# Reshaping a Nanobody Against a GSKIP Domain-Containing Protein

A leucine on a helix near the target's C-terminus anchors this binding site, surrounded by other nonpolar side chains. The target is a GSKIP domain-containing protein from Metschnikowiaceae, and the binder is a nanobody. All structures and binding outcomes here are computed, not measured.

Target sequence: MSLAEDLTKIAYEYKSYFPLCSLVRNNGDELSIQIETQEGSLLTVVVCERGWSLKGSERYYDTFEALMNIQSPRFRDTFANELLDKLQALVD

Starting nanobody: EVQLVESGGGLVQAGGSLRLSCAASGSIENADVIGWYRQAPGKQRVVVASILSGGMLLYSNSVKGRFTISRDNAKNTVYLQMNSLKPEDTAVYYCWLLDPRGNQYWGQGTQVTVSS

Folding the sequences together gives this model.
Amino acid sequence: MSLAEDLTKIAYEYKSYFPLCSLVRNNGDELSIQIETQEGSLLTVVVCERGWSLKGSERYYDTFEALMNIQSPRFRDTFANELLDKLQALVD
Amino acid sequence: EVQLVESGGGLVQAGGSLRLSCAASGSIENADVIGWYRQAPGKQRVVVASILSGGMLLYSNSVKGRFTISRDNAKNTVYLQMNSLKPEDTAVYYCWLLDPRGNQYWGQGTQVTVSS
């Protein structure tokens, strides 16, 4: 139950980081996130009890952010800037 | 309660290097964030570099590629290696720690002055 909620939360939270970020379900199969990165890569992201991965991949990551930091340098930079902004706000 | 003491500041020519150290009175291993801020004359304190609890390193764009943050948990010390220094890096540099409860701890600051 929480895996579908995790995917939904992540798709909503990071929608603005990508030209395309959509929740999809294929024929009653697992829920996934379809992403077009700013680099132009098309990715299908899934999550299971082993973690986050690209569909069909045997490599798993603990978080969506860990997966995307590897897949998209522009995501990595945007995410880092958001964290820096949050750190700056703590001292303002 | 954690006390932070900076050292290593000074006067250096543009293009030079300095290494700042921050000694903590207790363990830094469990901090949510530890890092460096700086305050130039007449300006607000701004983030320079940080280490997050998961090991992720963050650098402001103005120092990326020139500064390297690191830590030694056994010595409860965090470092800032500053290379290719510019006059715009002139500031008081503060060590800063955010603990898991949300408390912030600041060092006294160390002056870095970069001359032409």

Numbering is sequential along each chain. That leucine, target Leu87, meets binder Val33, Tyr37 and Trp96. Each candidate carries replacements in the binder and is compared with the parent sequence, the best design so far.

## L52Y

Binder Leu52, in CDR2, grazes target Leu83. Predicted effect of L52Y: unfavorable for binding. No reliable pose emerges, perhaps because tyrosine is too bulky here. The parent sequence stands.

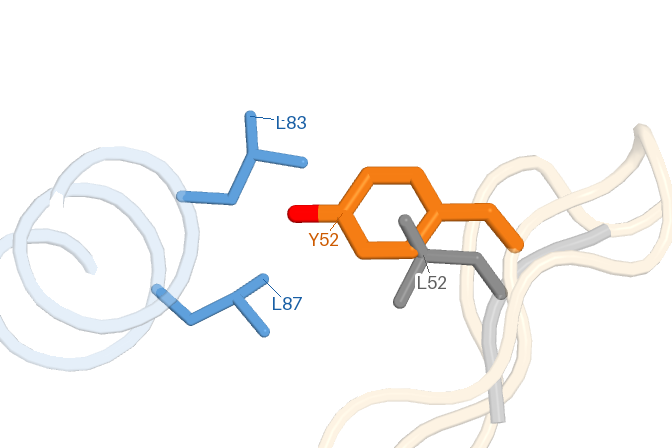
L52Y near target Leu83 and Leu87, with the old side chain gray, the new one orange and target residues blue. Here and below, any dashes link polar atoms that lie close in one sampled model; some don't hold up in repeat predictions, and the text doesn't count them.

## S53R, M56V and Y59F

In the binder's CDR2, Ser53 has no steady contact, Met56 lies against target Phe79, Ala80 and Leu83, and Tyr59 brushes target Leu84. When these replacements are modeled, the complex is stabilized, and the candidate becomes the parent sequence.

Val56 settles against target Glu65, Ala66 and Asn69, Arg53 skims Thr63, and Phe59 still brushes Leu84. Binder Tyr37 and Val47 gain packing on target Leu87, and binder Leu52 on Phe79. Binder Leu58 loses target Leu84, and Gln104 loses its hydrogen bond to the backbone of target Leu90. The binder may be better seated overall, but no single replacement can take the credit.

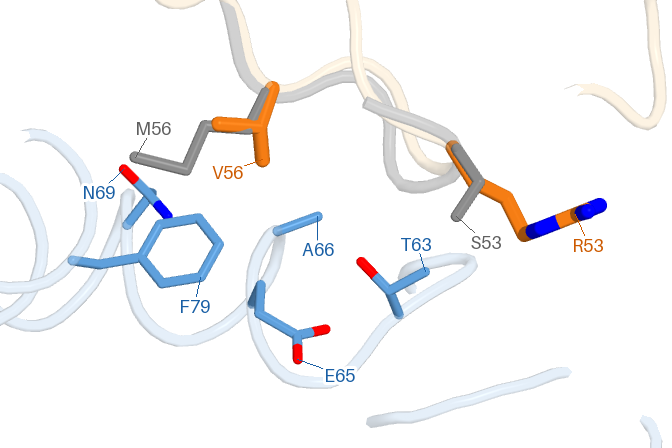
M56V and S53R near target Thr63, Glu65, Ala66, Asn69 and Phe79, with the old binder laid onto the new pose.

## Q104Y

Binder Gln104, in CDR3, rests on target Leu90. After Q104Y, the predicted affinity is much lower. The pose becomes uncertain, suggesting that a rigid ring fits poorly where flexible glutamine sits. The replacement is discarded.

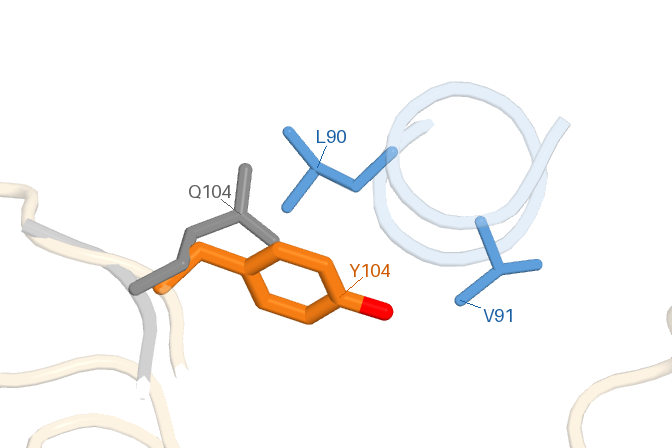
Q104Y beside target Leu90 and Val91.

## V33L, G54L and L58K

Binder Val33, in CDR1, contacts target Leu87. Gly54 lies lightly against target Asp62, Thr63 and Ala66, and Leu58 covers target Ala80 and Leu83. Predicted effect of this set: strongly unfavorable for binding. No dependable pose remains. Lysine's charge on a nonpolar patch and crowding at position 54 are both plausible causes. The parent sequence is retained.

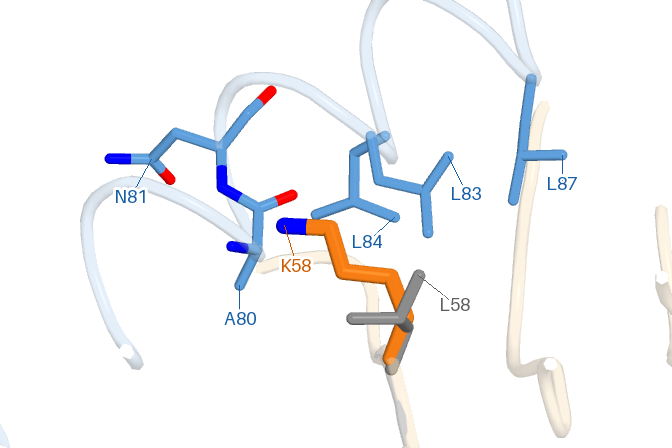
L58K laid onto the earlier pose, near target Ala80, Asn81, Leu83, Leu84 and Leu87.

## I34V

Binder Ile34, in CDR1, makes no steady target contact. When I34V is modeled, the complex is essentially unaffected. Valine makes none either, probably explaining why a lost methyl group matters little. Ile34 stays.

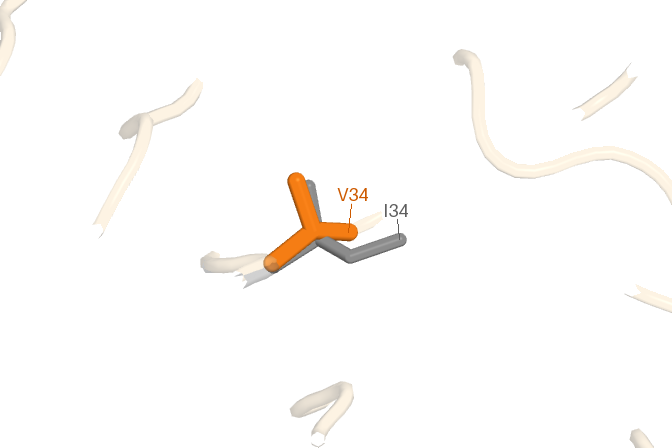
I34V, with no target residue close enough to draw.

## G54M

Binder Gly54 grazes target Asp62, Thr63 and Ala66. After G54M, the predicted affinity is much lower, and no trustworthy pose appears. Glycine may permit a close approach, or a loop conformation, that a large side chain prevents. It is kept.

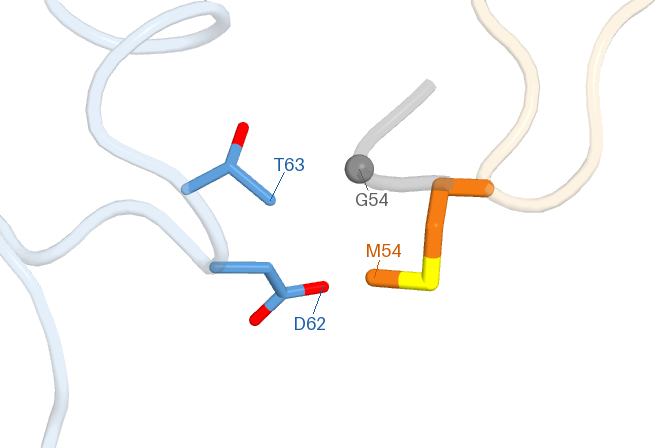
G54M beside target Asp62 and Thr63.

## V33I

Binder Val33 rests against target Leu87. Predicted effect of V33I: favorable for binding. Ile33 only lightly touches target Leu83 and Leu87, while binder Arg45 gains packing on target Val91 and Gln104 loses it on Leu90. These contacts do not clearly explain the gain. The candidate becomes the parent sequence.

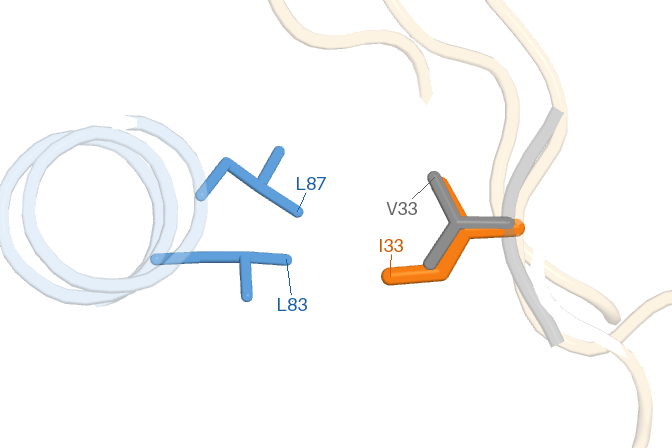
V33I near target Leu83 and Leu87.

## S50F

Binder Ser50, in CDR2, scarcely reaches target Leu87. When S50F is modeled, the complex is stabilized. Phe50 lies against target Leu84 and Leu87, binder Val47 adds packing on target Gln88, and binder Leu58 regains Leu84. The ring probably fills a hydrophobic gap that small, polar serine leaves open. S50F is carried forward.

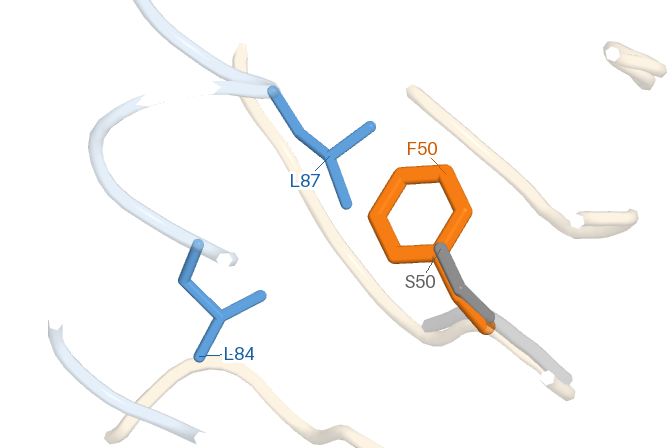
S50F beside target Leu84 and Leu87.

## F50Y, R53N and L58G

Binder Phe50 covers target Leu84 and Leu87, Arg53 skims target Asp62 and Thr63, and Leu58 contacts target Ala80, Leu83 and Leu84. After these replacements, the predicted affinity is lower. Tyr50 keeps the ring's contacts and adds Leu83, and Asn53 brushes Thr63, but Gly58 has no steady contact. Losing the leucine's packing is a likely, though unisolated, cause. The parent sequence stands.

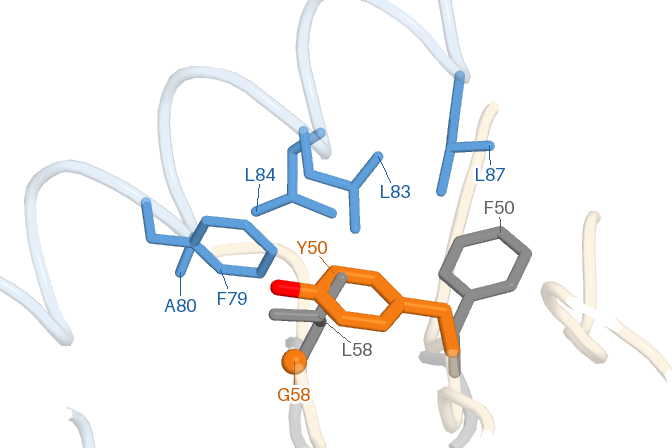
F50Y and L58G near target Phe79, Ala80, Leu83, Leu84 and Leu87.

## R53Y, G54H and V56T

Binder Arg53 and Gly54 graze target Asp62 and Thr63, with Gly54 also near Ala66; Val56 sits against target Ala66 and Asn69. Predicted effect of this set: strongly unfavorable for binding. His54 presses on Asp62 and Thr63, Tyr53 has no steady contact, and Thr56 only brushes Asn69. Bulk at position 54 may again be responsible, as may the more polar threonine. None is kept.

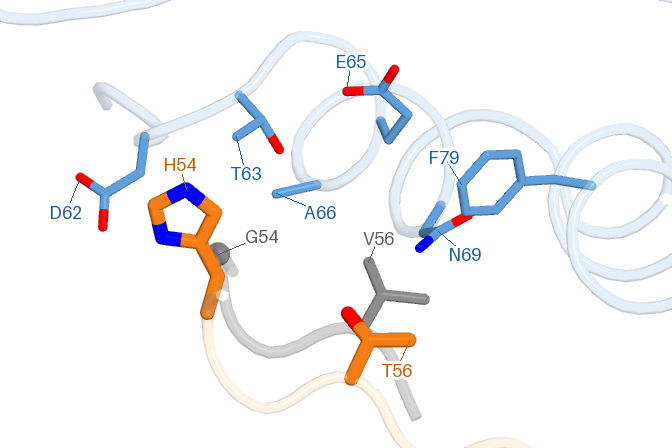
G54H and V56T near target Asp62, Thr63, Glu65, Ala66, Asn69 and Phe79.

## V56I

Binder Val56 contacts target Ala66 and Asn69. When V56I is modeled, the complex is destabilized. Isoleucine keeps both contacts and adds target Glu65 and Phe79, so touching more of the target need not help. Its extra methyl group may crowd the site. Valine remains.

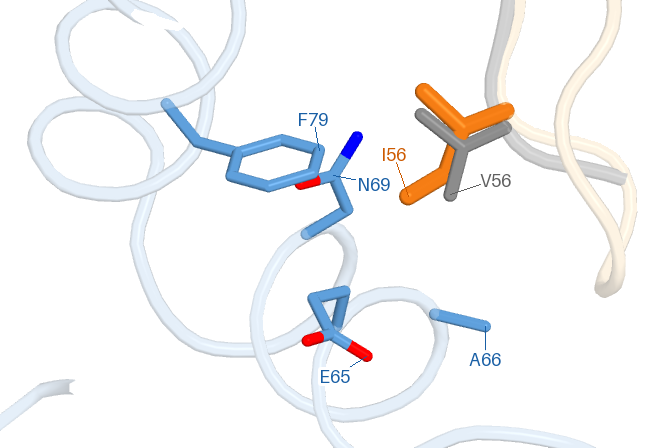
V56I among target Glu65, Ala66, Asn69 and Phe79.

## L52I

Binder Leu52 rests on target Phe79 and Leu83. After L52I, the predicted affinity is about the same. Ile52 holds only Leu83, but binder Val56 picks up Phe79, possibly compensating. A hydrogen bond from binder Gln44 to target Asp92 also disappears. The parent sequence keeps leucine.

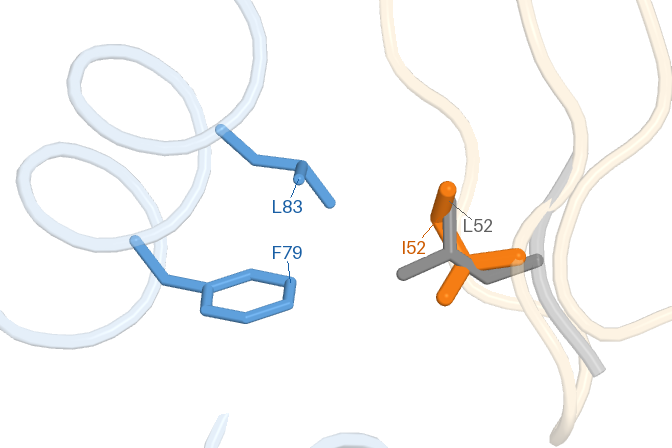
L52I beside target Phe79 and Leu83.

## F50L

Binder Phe50 spans target Leu84 and Leu87. Predicted effect of F50L: strongly unfavorable for binding. Leu50 just reaches Leu87. Although binder Ile33 gains packing on Leu87, Tyr37 loses both its packing and its hydrogen bond there, and Arg45 loses target Val91. Hydrophobicity alone seems insufficient; the broad ring may seat the neighboring residues too. Phe50 stays.

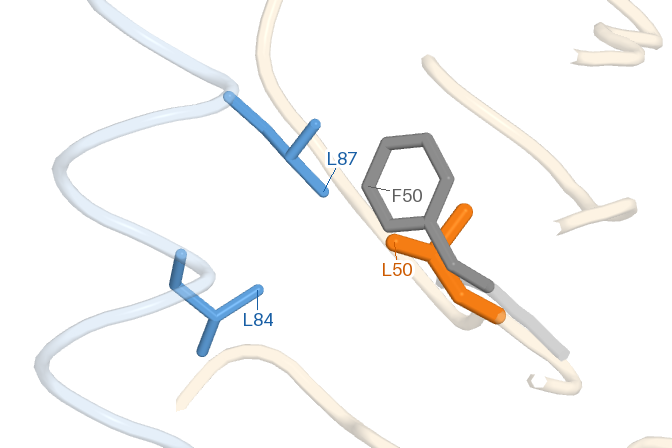
F50L beside target Leu84 and Leu87.

## I33V, V56L and F59Y

Binder Ile33 and Phe59 lightly touch target Leu87 and Leu84, respectively, while Val56 contacts target Ala66 and Asn69. When these replacements are modeled, the complex is greatly destabilized. Val33 packs against Leu87, and Tyr59 still brushes Leu84. Leu56 moves to target Phe79, which binder Leu52 loses. That displacement and the reversal of V33I may both contribute. The candidate is discarded.

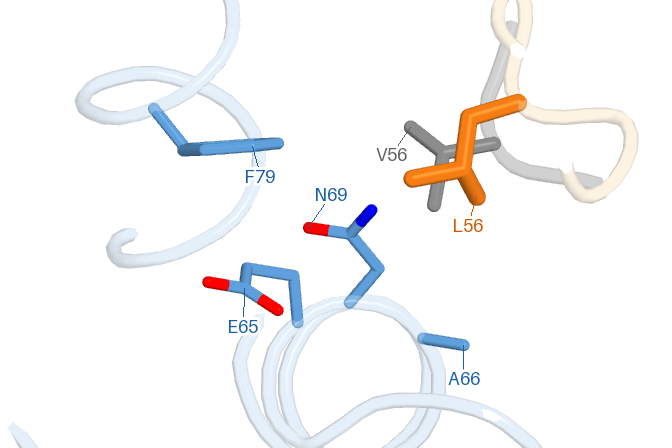
V56L near target Glu65, Ala66, Asn69 and Phe79.

## L58F

Binder Leu58 covers target Ala80, Leu83 and Leu84. After L58F, the predicted affinity is lower. The ring keeps these contacts and adds target Phe79, but binder Leu52 loses Leu83, suggesting that the extra bulk disturbs a neighbor. Leucine is retained.

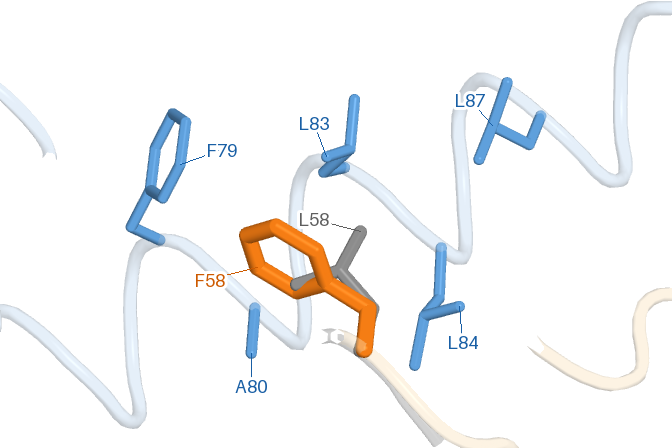
L58F near target Phe79, Ala80, Leu83, Leu84 and Leu87.

## V56A, L58T and Q104F

Binder Val56 meets target Ala66 and Asn69, Leu58 meets target Ala80, Leu83 and Leu84, and Gln104 skims target Leu90. Predicted effect of this set: strongly unfavorable for binding. No reliable pose is found. The smaller side chains may surrender packing, and a ring at position 104 may again fit poorly, but these effects cannot be separated. The parent sequence stands.

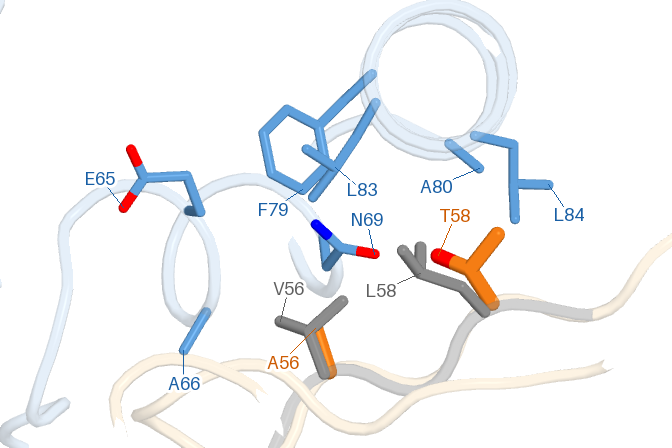
L58T and V56A laid onto the earlier pose, near target Glu65, Ala66, Asn69, Phe79, Ala80, Leu83 and Leu84.

## What the target wants from a binder

The best design carries V33I, S50F, S53R, M56V and Y59F. It has a confidently modeled interface and is predicted to bind far better than the starting nanobody.

Final sequence: EVQLVESGGGLVQAGGSLRLSCAASGSIENADIIGWYRQAPGKQRVVVAFILRGGVLLFSNSVKGRFTISRDNAKNTVYLQMNSLKPEDTAVYYCWLLDPRGNQYWGQGTQVTVSS

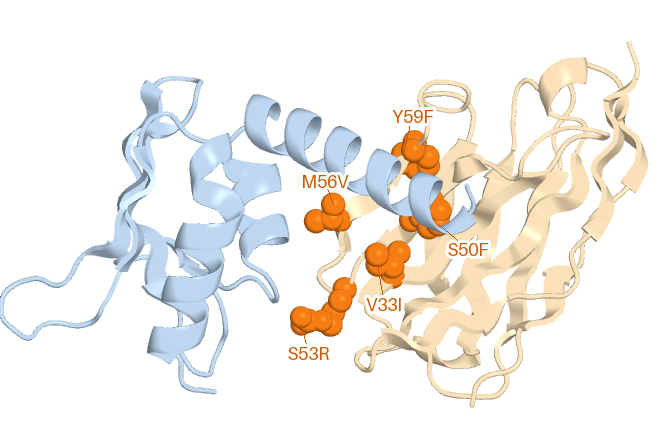
The final complex, with the target pale blue, the binder pale orange and the side chains that differ from the start as orange spheres.

The predictions favor closely fitted nonpolar cover for the target's C-terminal helix. Binder Tyr37, Val47, Phe50 and Trp96 surround target Leu87, while binder Trp106 and Arg45 meet target Val91. Hydrogen bonds join binder Tyr37 to the Leu87 backbone, the backbones of binder Arg45 and Val47 to target Gln88, and binder Gln44 to target Asp92.

Among the binder's varied positions, the predictions favor phenylalanine at 50, isoleucine at 33, leucine or isoleucine at 52, glycine at 54, compact valine at 56 and leucine at 58. Arg53 and Phe59 belong to the best design, though their individual value is unknown.

The models argue against leucine at 50, tyrosine at 52, bulky side chains at 54, isoleucine at 56 and aromatic rings at 58 or 104. Small or charged residues at 58 also look unpromising, although they appear only in combinations.